User: Which surface of the target does this nanobody cover? The target is an antibiotic biosynthesis monooxygenase from Gammaproteobacteria.

Target: MLTIMATLKVKPEYLSEYLLLAKELTRETFGKRKGCLAYSFLQQRDNPTQFVLYEQWDSQDTLNHHIQWLIEKLGPAKPDGFLPQKLMDMYQDGHVNYYRVME

Starting nanobody: EVQLQESGGGLVQAGGSLRLSCAASGRTSILEIMGWFRQAPGKEREFVAEIFLIGGFTYYADSVKGRFTISRDNAKNTVYLQMNSLKPEDTAVYYCAAAEGFYSKDLYWGQGTQVTVSS

The predicted pose of the binder on its target:
Amino acid sequence: MLTIMATLKVKPEYLSEYLLLAKELTRETFGKRKGCLAYSFLQQRDNPTQFVLYEQWDSQDTLNHHIQWLIEKLGPAKPDGFLPQKLMDMYQDGHVNYYRVME
Amino acid sequence: EVQLQESGGGLVQAGGSLRLSCAASGRTSILEIMGWFRQAPGKEREFVAEIFLIGGFTYYADSVKGRFTISRDNAKNTVYLQMNSLKPEDTAVYYCAAAEGFYSKDLYWGQGTQVTVSS
Repeated sequence: MLTIMATLKVKPEYLSEYLLLAKELTRETFGKRKGCLAYSFLQQRDNPTQFVLYEQWDSQDTLNHHIQWLIEKLGPAKPDGFLPQKLMDMYQDGHVNYYRVME
Repeated sequence: EVQLQESGGGLVQAGGSLRLSCAASGRTSILEIMGWFRQAPGKEREFVAEIFLIGGFTYYADSVKGRFTISRDNAKNTVYLQMNSLKPEDTAVYYCAAAEGFYSKDLYWGQGTQVTVSS
């Protein structure tokens, strides 16, 4: 099981478009993508351009298939990153951390 | 604190093959993705290929699919780009890049290695 927190800063001019995309991705991923155990965009209460994307996947393989689907949906990666260009345009900053769930 | 070192660039005849290597050093345990970008003179840098270091998933730009293969050393943080059926339009500086994860915007970059394909 993989637990992921992606810390994402959205450019202010893209905030409205990003909110729509985040709702669409949530609708198409949680309860629909194989191996998805959690998929939530969290907006910081007092900093509306700051987000965390919380994900859980049952395996690396299911996460990798989801990433391939994202690339097909959102377009190919572009000159300065592994993200689809649409996402690279919207983000000011991004990084990801993996976590172990304490059992 | 992550450093990337490319090797294997050079001059090759059209239709030929070349293999690039990229060795990662430093805090390599934080890396999740490595890949290759290229930049031809007067053009924007473009994505070529990527590999996820756990699970081995790969993705290719359409322009190289079927001709290029990205792979990794099973024991190390070293990736390879096998370039077959090379064309003059593949002439570029090839850059190795690495990321801590798919959503990471900041990448680690190598210095680049020149690939020149002559007709």

Reply: It covers a target helix from Q60 to I71, a loop around F82, and a neighbouring patch including Y91, G94 and Y98. Numbering is sequential along each chain, with no antibody scheme. The structures and all changes in binding are computed predictions, not measurements. Each trial makes one replacement in the template, the best design so far.

User: What does F to W at position 52 do?

Reply: The design ranks higher and becomes the template. Both rings at this CDR2 position rest on target I67, but the neighbours adjust: the backbone of binder G55 gains a hydrogen bond to target N64, and binder F57 and Y59 touch more of the helix, while binder I54 and F102 lose contacts there. The larger ring may seat CDR2 more snugly.

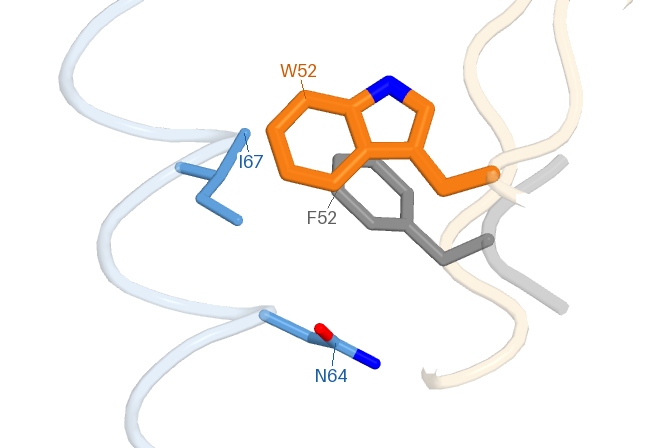
F to W at position 52, with the old side chain gray, the new one orange, and target N64 and I67 blue. Dashes in these pictures mark polar contacts in a single prediction; the discussion ignores those that don't recur across predictions.

User: And E to R at position 50?

Reply: It ranks far lower, so glutamate stays. In the template this CDR2 residue lies against target F82, whereas the variant cannot be placed reliably. Arginine's length or opposite charge could be responsible, but there are no new contacts to check.

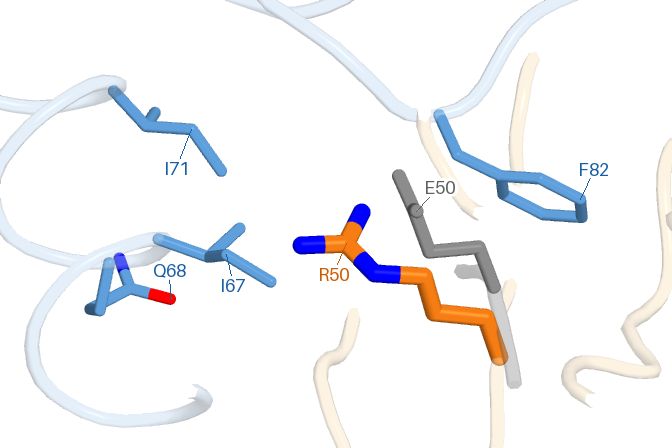
E to R at position 50, with target I67, Q68, I71 and F82.

User: What about Y to H at position 59?

Reply: The ranking is about level, and the template keeps tyrosine. From CDR2, tyrosine touches target Q68 and I71, while the smaller histidine reaches only I71. That suggests its contact with Q68 contributes little.

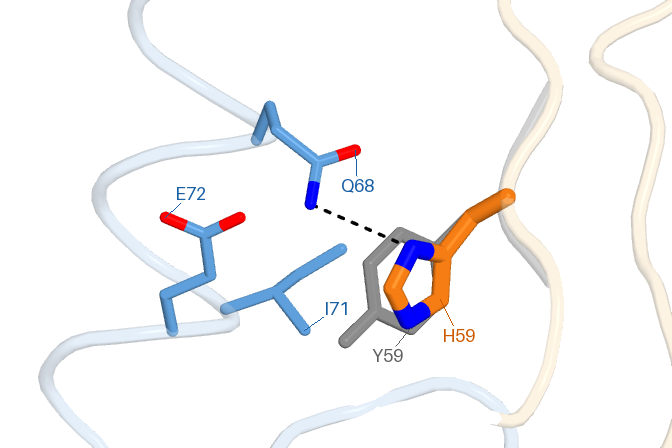
Y to H at position 59, beside target Q68, I71 and E72.

User: How does Y to F at position 103 fare?

Reply: It outperforms the template in silico and is carried forward. The CDR3 tyrosine sits among target A6, L8, L83, Y91, G94 and V96, and phenylalanine retains all but A6 and V96. The likely benefit is removing a hydroxyl from a mostly nonpolar pocket, since burying a polar group without a partner is costly.

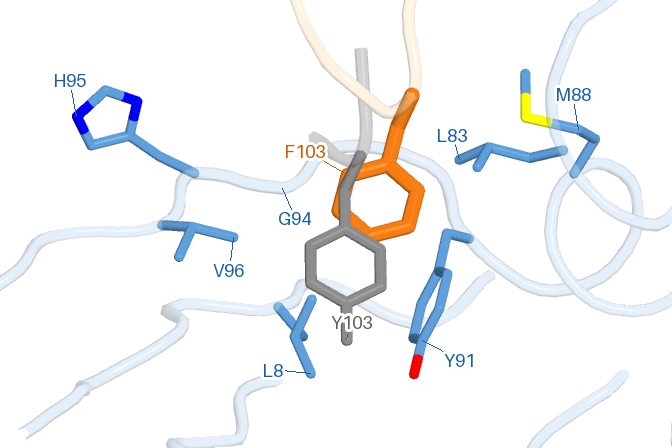
Y to F at position 103, among target L8, L83, Y91, G94 and V96.

User: What happens with F to S at position 57?

Reply: The variant is predicted to bind far more weakly and is dropped. This CDR2 phenylalanine spreads over target N64, I67, Q68 and I71, along one helix face. With serine no dependable complex emerges, plausibly because a small polar side chain cannot cover that surface.

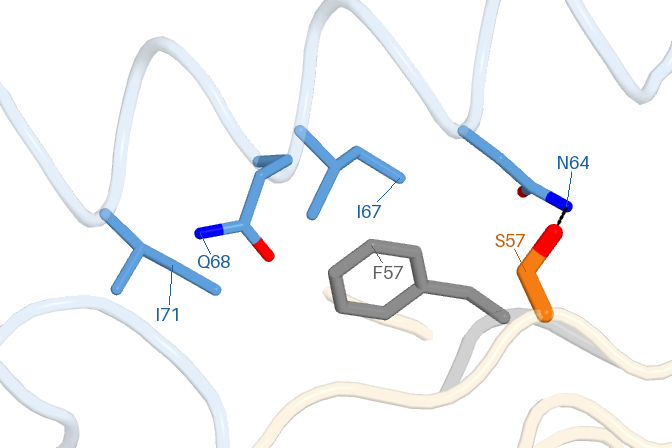
F to S at position 57, with target N64, I67, Q68 and I71.

User: And I to R at position 54?

Reply: The modelled interface improves, and arginine joins the template. Isoleucine at this CDR2 position leans on target Y98. Arginine keeps that contact and adds a hydrogen bond to the backbone of target V96. Its long stem and polar tip appear to suit a spot with both an aromatic ring and accessible strand backbone.

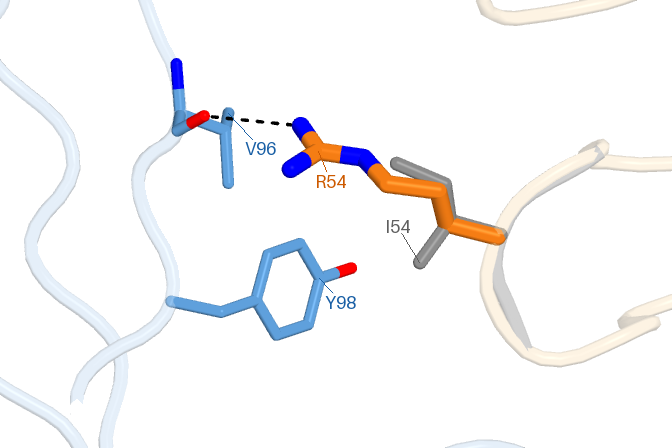
I to R at position 54, next to target V96 and Y98.

User: What comes of G to R at position 56?

Reply: It ranks lower, so glycine remains. The CDR2 glycine only grazes target N64, while arginine reaches target Q60. Elsewhere binder E32 gains a hydrogen bond to target H95, but binder R54 leaves target Y98, binder F37 loses part of the target loop, and binder D62 approaches the similarly charged target E72. Those costs may outweigh the gains.

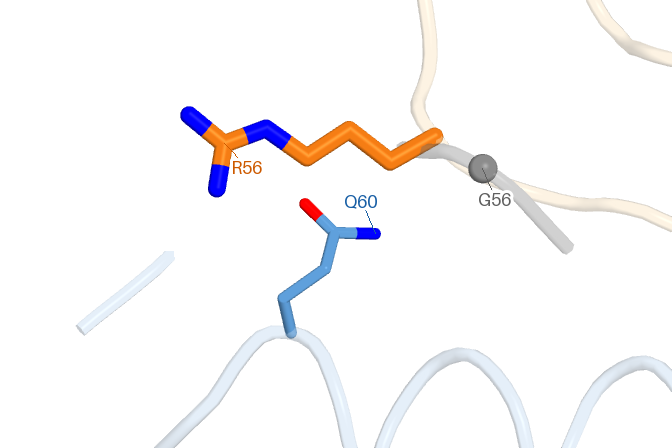
G to R at position 56, shown with target Q60.

User: How about G to E at position 55?

Reply: It underperforms by a wide margin in silico and is set aside. The backbone of this CDR2 glycine hydrogen-bonds to target N64, and the glutamate variant has no trustworthy placement. A side chain here may crowd the helix or strain a turn that needs glycine's flexibility.

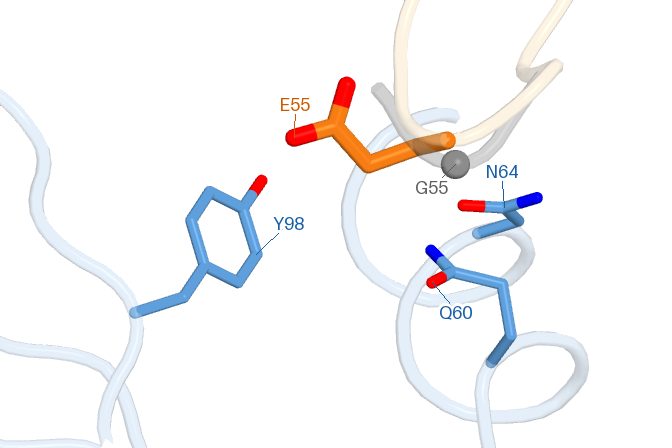
G to E at position 55, laid onto the template's pose, with target Q60, N64 and Y98.

User: What does G to S at position 101 give?

Reply: Predicted binding is weaker, so the template stands. This CDR3 glycine has no consistent partner, and serine adds a hydrogen bond to the backbone of target G94. However, binder F37 loses target D80 and G81, and binder A97 loses target F82. The new bond seems to come at the expense of the fit around that loop.

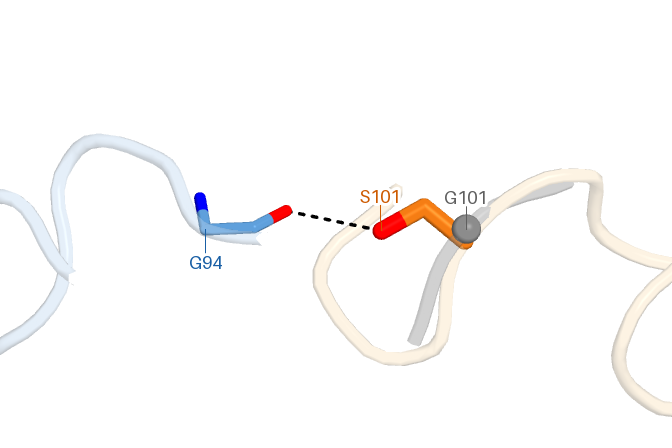
G to S at position 101, beside target G94.

User: And F to Y at position 57?

Reply: The modelled interface deteriorates sharply, and phenylalanine stays. Tyrosine holds on to target N64 but loses I67, Q68 and I71, and binder R54 no longer hydrogen-bonds to target V96. The added hydroxyl probably keeps the ring from lying along the helix. Together with the serine result, this points to a need for a nonpolar ring.

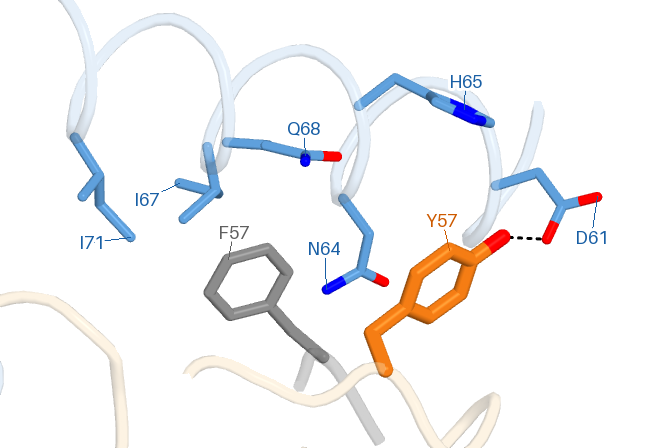
F to Y at position 57, with target residues including N64, I67, Q68 and I71.

User: What about F to Y at position 103?

Reply: This reversal ranks lower and is not kept. Both rings touch target L8, L83, Y91 and G94, but with tyrosine the hydrogen bond from binder R54 to target V96 disappears. As in the earlier trial at this position, the pocket appears to prefer a ring without a hydroxyl.

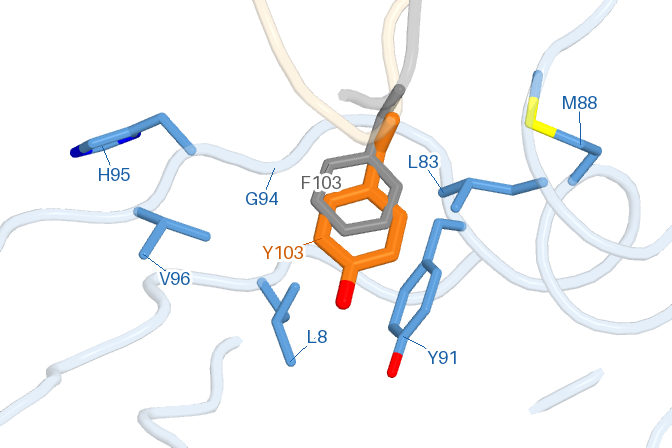
F to Y at position 103, amid target L8, L83, Y91 and G94.

User: How does F to R at position 102 turn out?

Reply: It is predicted to bind more weakly, leaving the template unchanged. Either side chain at this CDR3 position contacts target V96, but with arginine, binder R54 loses its hydrogen bond to that residue. A charged group may be a poorer neighbour for valine, or may disturb the arginine already there.

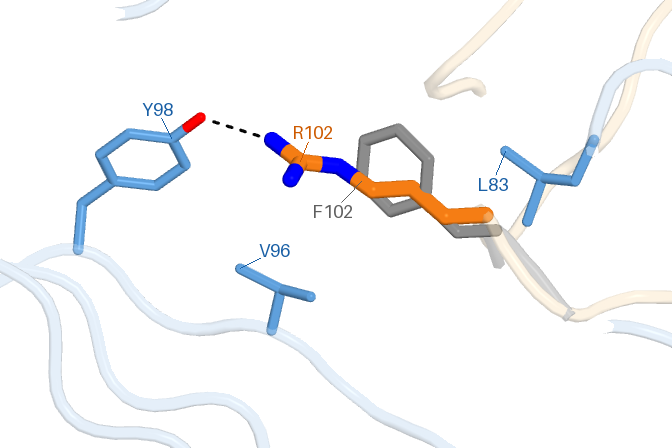
F to R at position 102, near target L83, V96 and Y98.

User: What does F to S at position 57 do in the current template?

Reply: Once more it ranks far lower and is discarded. Without the ring that spans target N64, I67, Q68 and I71, the nanobody has no well-defined position. The arginine acquired at binder position 54 evidently cannot compensate.

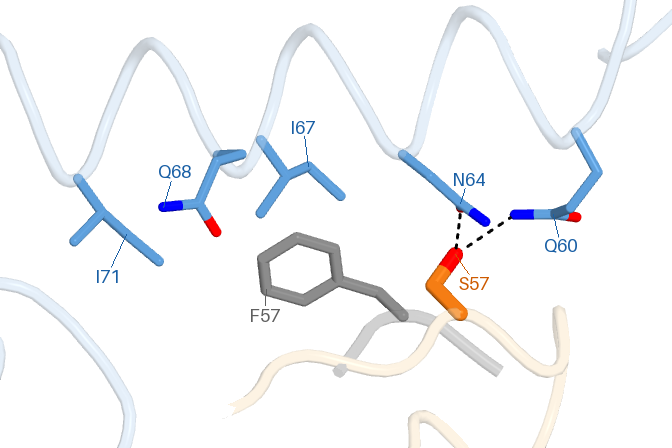
F to S at position 57, alongside target Q60, N64, I67, Q68 and I71.

User: And L to I at position 107?

Reply: It underperforms heavily in silico, so leucine is retained. This CDR3 leucine touches target D80 and F82, and isoleucine only F82. Binder F47 also loses F82, and binder K105 loses its hydrogen bonds to the backbones of target M88 and Y91. Although equal in size, isoleucine branches nearer the backbone, which may shift CDR3.

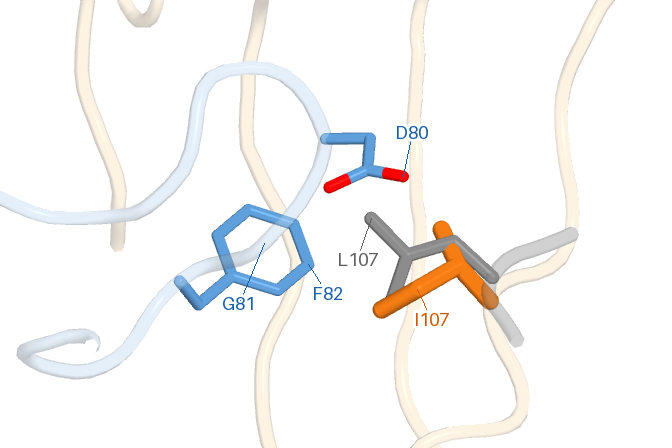
L to I at position 107, with target D80, G81 and F82.

User: What follows from W to I at position 52?

Reply: Binding is predicted to be much weaker, and tryptophan stays. Where tryptophan rests against target I67, isoleucine scarcely reaches it. Binder R54 and F102 also lose their contacts with target V96, and binder F47 loses target F82. Since tryptophan also outranks phenylalanine, a broad ring seems to support the surrounding interface.

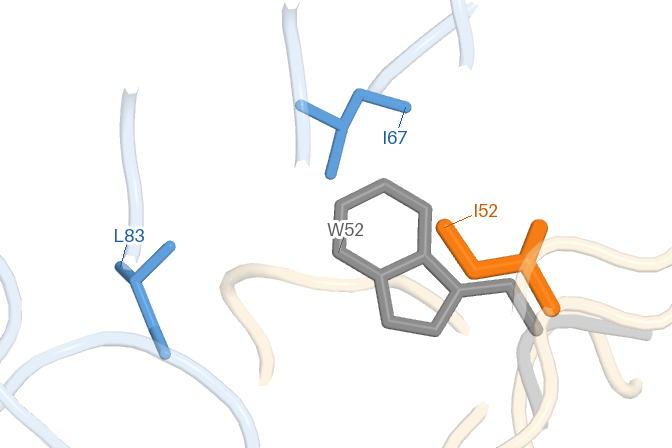
W to I at position 52, shown with target I67 and L83.

User: How about F to L at position 103?

Reply: The modelled interface deteriorates, so the template keeps phenylalanine. Leucine still meets target Y91 and G94 but no longer reaches L8 and L83. Being nonpolar is apparently insufficient without the reach to fill the pocket.

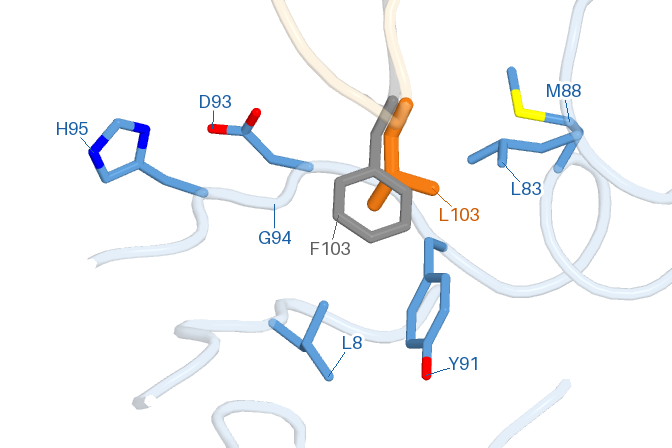
F to L at position 103, among target L8, L83, Y91 and G94.

User: What happens with G to D at position 35?

Reply: The variant ranks much lower and is not adopted. This CDR1 glycine just brushes target F82, and aspartate yields no reliable arrangement of the complex. Glycine probably leaves room for the target's ring, where aspartate would add bulk and charge.

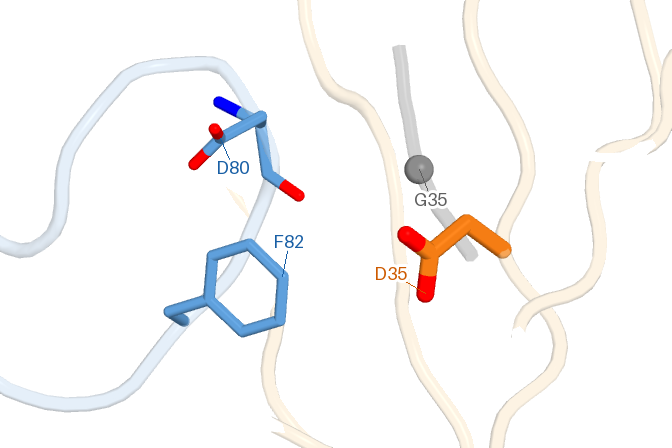
G to D at position 35, near target D80 and F82.

User: Which design is best overall?

Reply: The one combining F to W at position 52, I to R at position 54 and Y to F at position 103. It ranks far higher than the start, and its interface is predicted with confidence.

Final nanobody: EVQLQESGGGLVQAGGSLRLSCAASGRTSILEIMGWFRQAPGKEREFVAEIWLRGGFTYYADSVKGRFTISRDNAKNTVYLQMNSLKPEDTAVYYCAAAEGFFSKDLYWGQGTQVTVSS

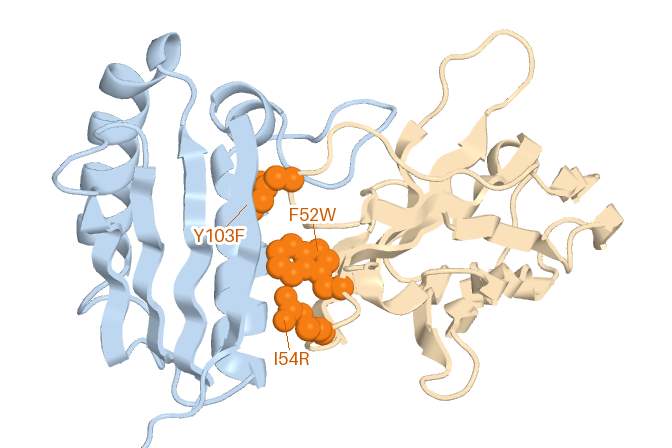
The final complex, with the target pale blue, the binder pale orange, and side chains that differ from the start as orange spheres.

User: So what does this target want from a binder?

Reply: Along the target helix, the predictions favor a broad ring at binder position 52, phenylalanine at 57, and glycines at 55 and 56, while 59 tolerates histidine. At binder position 54 they favor arginine, which touches target Y98 and hydrogen-bonds to the V96 backbone. In CDR3 they prefer phenylalanine both at 102, against target V96, and at 103, in the pocket lined by target L8, L83 and Y91. Around target F82, they favor keeping binder G35, E50 and L107, alongside the framework rings F37 and F47.

They argue against hydroxyls or smaller side chains at binder positions 57 and 103, arginine at 50 or 102, isoleucine at 52 or 107, and replacing the glycines at 35, 55, 56 and 101. Above all, they favor new contacts that leave the existing ones around target F82 intact.